# Side-chain replacements in a minibinder against a DUF4232 domain-containing protein

The target was a DUF4232 domain-containing protein. Its site combined an alanine- and leucine-rich helical stretch near the N-terminus with a patch of strands and neighbouring loops.

Target sequence: MRSLLGTRAARLTVTALAALALTGTAAATAEAGTAKQSATPRACVTKDLKLTTNFESQAGGYIRVVAKAREGVTCRLDGVYPSASFGSSASTAVHPAEQAVSEGITLSGNKAAYAGINPKSTGDNGGIEFDRLHLSVYGDELNSVTLKLSESVTVDRPIATNWHARSADAVPFAN

Starting binder, with 66 residues and three helices: DEERDAIVMMLNRMNNAQGKKLIKELKKYVEENRDSLSDEELEEYEDLIAVMEEVLAEIMAFRAAQ

All structures and outcomes here were computed rather than measured, so real binding may differ. Each design was built on the best one so far, called the reference, and compared with it.

## 1. Leucine 22 to alanine

Replacing leucine 22 with alanine ranked worse. In the binder's second helix, Leu22 had rested against target Leu17 and Ala18, whereas alanine made no lasting contact, probably being too short to reach that nonpolar surface. Binder Val8 also lost contact with target Ser88.

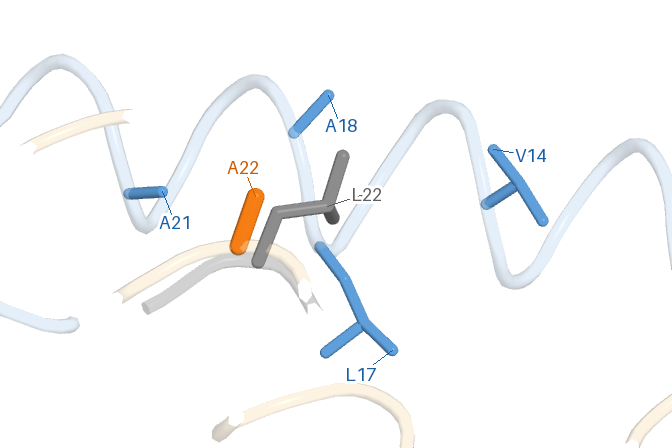
Leucine 22 to alanine near target Leu17 and Ala18, with the old side chain gray, the new one orange and target residues blue. Throughout, dashed lines are the polar contacts of just the one model drawn; a bond that most other predictions lack is treated as absent in the text.

## 2. Methionine 9 to lysine

Changing methionine 9 to lysine was predicted to destabilize the complex greatly. From the first helix, Met9 had lain across target strand residues Ser83, Ala84, Ser85, His134 and Leu135, plus Glu141 and Ser144. The variant could not be placed reliably, perhaps because burying a charge there was costly.

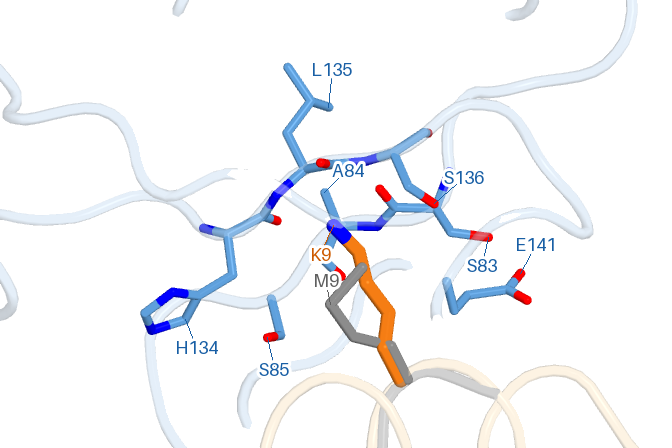
Methionine 9 to lysine, overlaid on the earlier pose, near target Ser83, Ala84 and His134.

## 3. Asparagine 12 to leucine, leucine 26 to valine

Together, asparagine 12 to leucine and leucine 26 to valine ranked worse. Asn12 in the first helix had touched target Ala93, and Leu26 in the second had met target Val14 and Leu17. The new binding arrangement was uncertain, and neither replacement could be blamed individually.

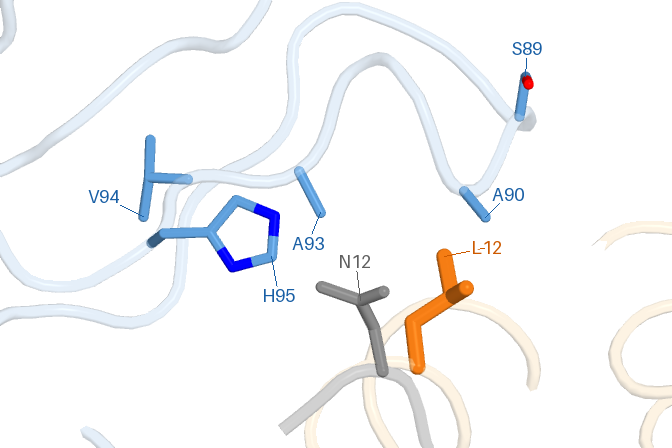
Asparagine 12 to leucine near target Ala93, Val94 and His95.

## 4. Glutamate 3 to methionine

The change from glutamate 3 to methionine ranked better and became the reference. Early in the first helix, Glu3 had touched target Ser3 and Leu5 and hydrogen-bonded to Ser3 and the Leu4 backbone. Methionine instead leaned on target Leu4, suggesting that nonpolar contact suited this leucine-bearing loop more than the hydrogen bonds did. Contacts from binder Met10 to target Leu142 and binder Val51 to target Leu4 dropped out.

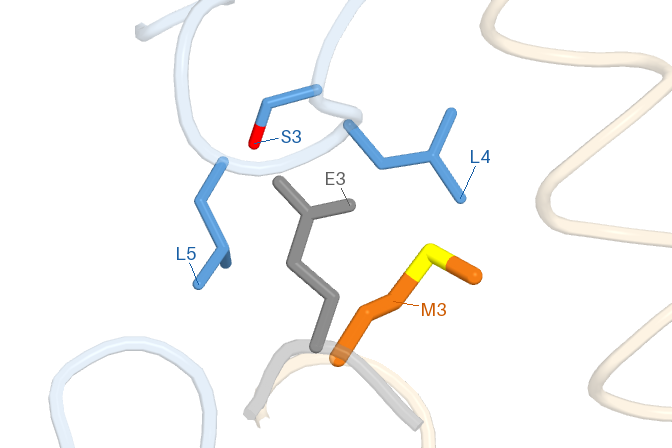
Glutamate 3 to methionine beside target Ser3, Leu4 and Leu5.

## 5. Glutamate 25 to tyrosine, tyrosine 45 to leucine

Combining glutamate 25 to tyrosine with tyrosine 45 to leucine left the ranking about level, and neither was kept. In the second helix, Tyr25 extended glutamate's contact with target Leu17 to Leu20 and Ala21. In the third, Leu45 only grazed target Leu5 and Val14, giving up tyrosine's contacts with Ala10 and Thr13, including a hydrogen bond to the latter. Gains and losses may have cancelled.

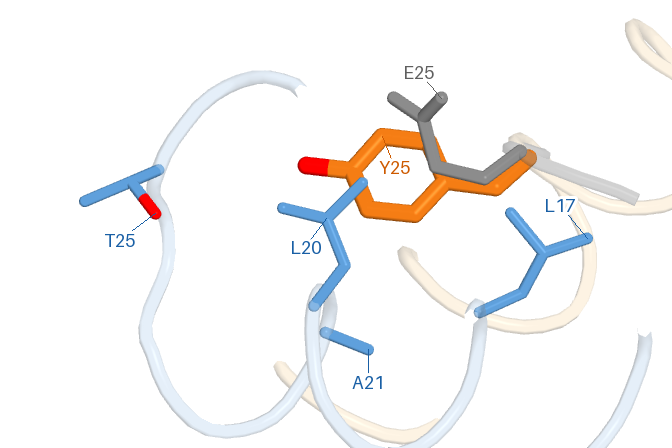
Glutamate 25 to tyrosine near target Leu17, Leu20 and Ala21.

## 6. Methionine 3 to threonine, lysine 21 to phenylalanine

Methionine 3 to threonine, paired with lysine 21 to phenylalanine, was predicted to destabilize the complex. Thr3 merely brushed the target's N-terminal residues, where methionine had rested steadily on Leu4. In the second helix, Phe21 kept lysine's contact with target Ala21 and added Leu20. Looser packing at position 3 was a plausible cause, but it was not tested alone.

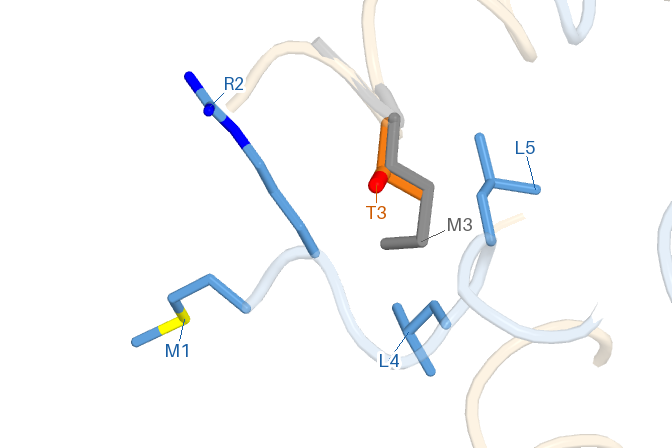
Methionine 3 to threonine near target Met1, Arg2, Leu4 and Leu5.

## 7. Lysine 21 to arginine

Changing lysine 21 to arginine ranked about the same, so lysine stayed. Both positively charged side chains touched target Ala21. Arginine added a hydrogen bond to its backbone, with no evident benefit.

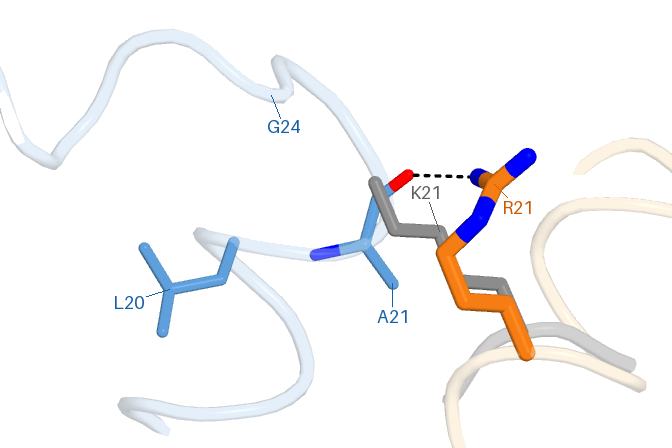
Lysine 21 to arginine beside target Leu20, Ala21 and Gly24.

## 8. Arginine 13 to lysine

The design changing arginine 13 to lysine ranked far worse. In the first helix, Arg13 had lain against target Tyr138 and formed a salt bridge with Glu141. Lysine preserved the charge but gave no dependable pose, suggesting that arginine's reach and flat guanidinium group mattered too.

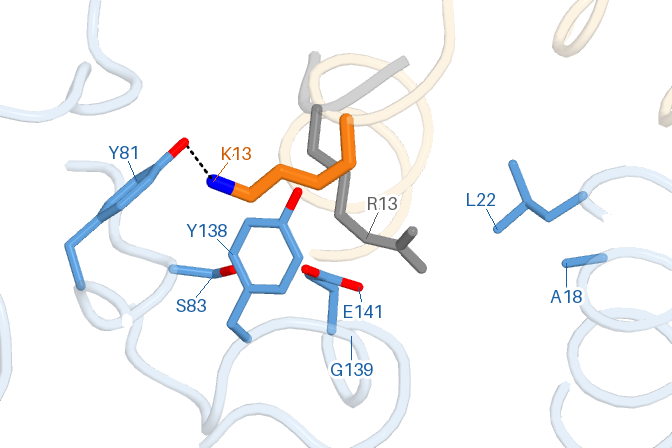
Arginine 13 to lysine near target Tyr138 and Glu141.

## 9. Lysine 21 to arginine, leucine 26 to arginine

With lysine 21 to arginine and leucine 26 to arginine, the predicted destabilization was large. The original residues had touched target Ala21 and the Val14–Leu17 pair, respectively, and the variant had no clear placement. Since Arg21 alone had been neutral, Arg26 was the likely cause, presumably by bringing charge to a hydrophobic patch.

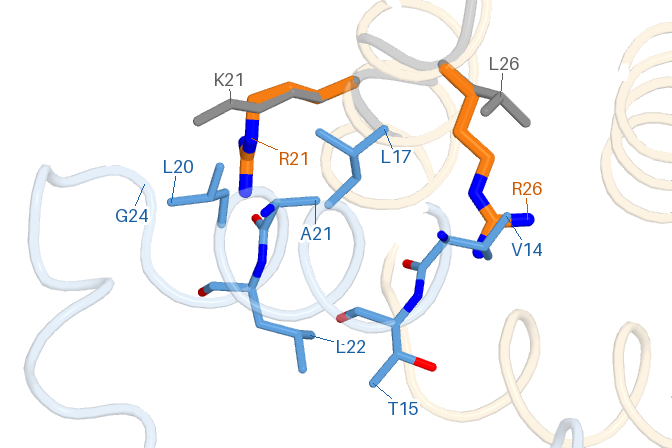
Leucine 26 and lysine 21 to arginine, overlaid on the earlier pose, near target Val14, Leu17 and Ala21.

## 10. Isoleucine 59 to phenylalanine

Replacing isoleucine 59 with phenylalanine was predicted to stabilize the complex, and the change was carried forward. Both side chains touched target Ala90 from the third helix. Elsewhere, binder Arg4 and Glu58 gained hydrogen bonds to the backbones of target Ser88 and Ala90, respectively, and binder Val8 met target Ser89. Some contacts were lost, including binder Tyr45's hydrogen bond to target Thr13, but the larger ring may have seated the binder better around Ala90.

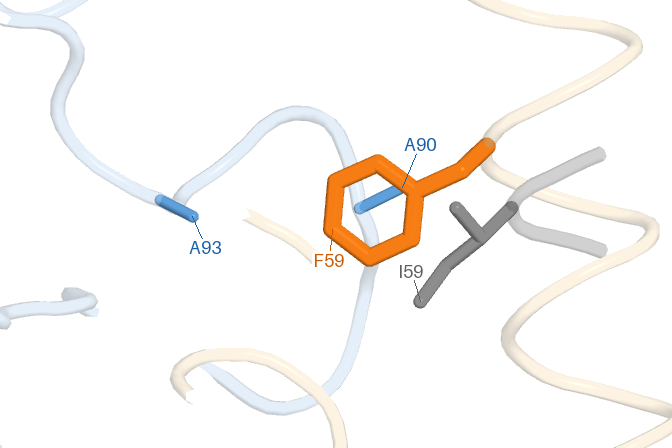
Isoleucine 59 to phenylalanine near target Ala90 and Ala93.

## 11. Glutamate 2 to aspartate, phenylalanine 59 to valine

Glutamate 2 to aspartate plus phenylalanine 59 to valine ranked worse. Neither residue at position 2, in the first helix, engaged the target steadily. Val59 still touched target Ala90, but the contacts just gained by binder Arg4, Val8 and Glu58 disappeared. That fitted a role for the ring, although an effect of Asp2 could not be excluded.

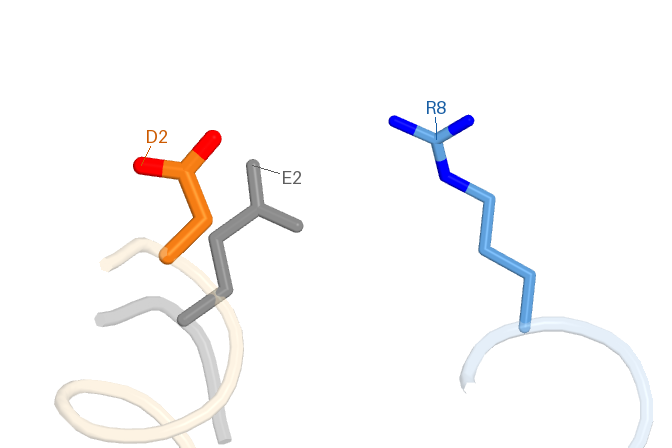
Glutamate 2 to aspartate, shown with target Arg8.

## 12. Methionine 9 to lysine

On the reference carrying Met3 and Phe59, methionine 9 to lysine ranked far worse. Met9 had covered target Ser83, Ala84, His134 and Glu141, while lysine left the pose unresolved. The nearby negative charge of Glu141 apparently did not compensate.

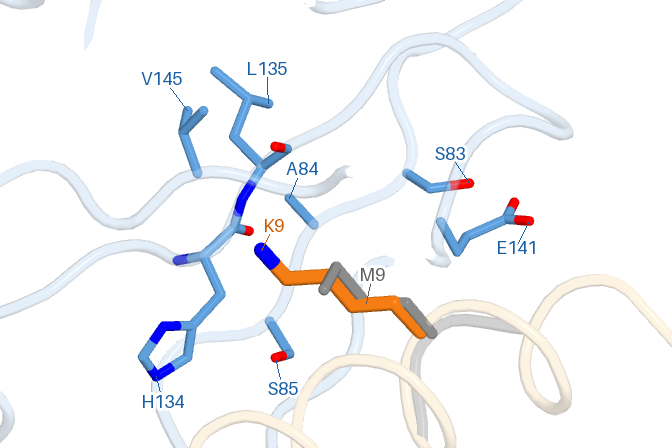
Methionine 9 to lysine, overlaid on the earlier pose, near target Ser83, His134 and Glu141.

## 13. Leucine 48 to serine, phenylalanine 62 to tyrosine

Changing leucine 48 to serine and phenylalanine 62 to tyrosine ranked better, and both third-helix replacements entered the reference. Ser48 touched target Leu5, whereas Leu48 by then had no steady partner. Tyr62 met target Ser91, as phenylalanine had. Each added a hydroxyl, but the contacts did not reveal which one helped or why.

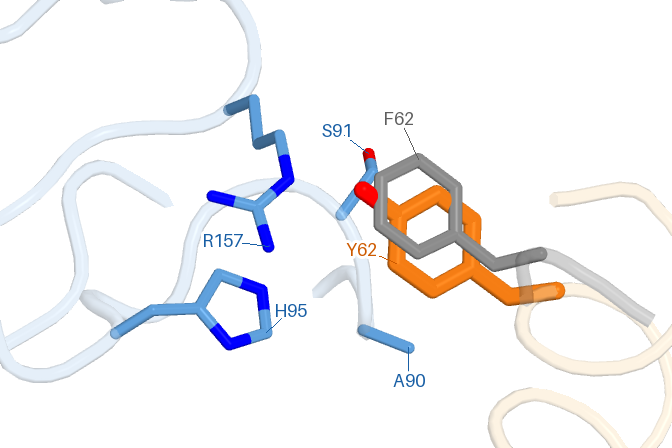
Phenylalanine 62 to tyrosine near target Ser91, His95 and Arg157.

## 14. Methionine 9 to lysine

With Ser48 and Tyr62 in place, methionine 9 to lysine was predicted to destabilize the complex severely. Methionine's contacts with target Ser83, Ala84, His134 and Glu141 gave way to an uncertain arrangement. Improvements elsewhere had not made lysine tolerable.

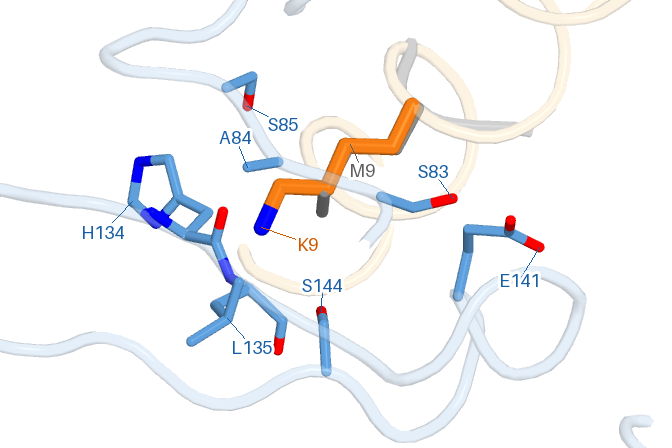
Methionine 9 to lysine, overlaid on the earlier pose, near target Ala84, His134 and Glu141.

## 15. Methionine 9 to valine

Methionine 9 to valine ranked far worse. Valine retained target Ser83, Ala84 and Glu141 and added Ser85, but lost His134, while binder Met10 lost target Ala18. Since valine is uncharged, charge alone could not explain this position's sensitivity. It seemed to need both length and nonpolar character.

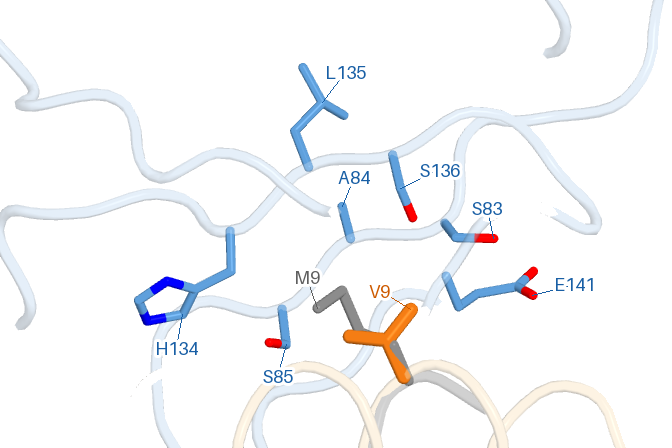
Methionine 9 to valine near target Ser83, Ser85 and His134.

## What the predictions favored

Design 13 was the best overall, ranking far better than the start with a confidently predicted interface. It carried Met3, Ser48, Phe59 and Tyr62.

Its sequence: DEMRDAIVMMLNRMNNAQGKKLIKELKKYVEENRDSLSDEELEEYEDSIAVMEEVLAEFMAYRAAQ

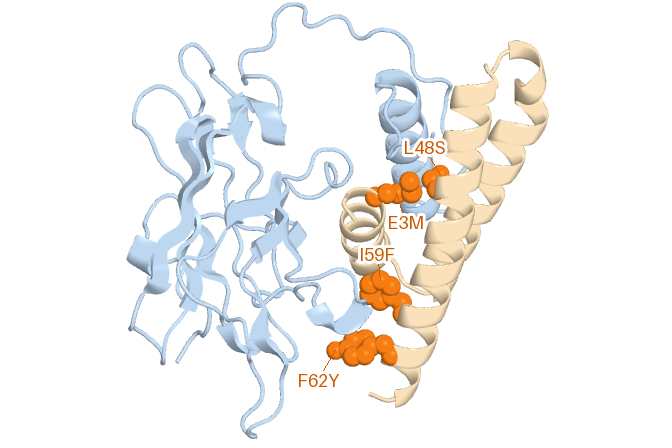
The whole final complex, with the target pale blue, the binder pale orange and side chains that differ from the start as orange spheres.

The predictions favored a binder anchored by a long, uncharged Met9 on the target's strands and by Arg13 against target Tyr138 and Glu141. Leucines at binder positions 22 and 26 suited the target's hydrophobic helix. Further out, they favored methionine at 3 beside target Leu4, phenylalanine at 59 beside target Ala90, and binder Ser48 and Tyr62 as a pair. They argued against shortening positions 9 or 22, placing positive charge at 9 or 26, and treating lysine as a substitute for arginine at 13.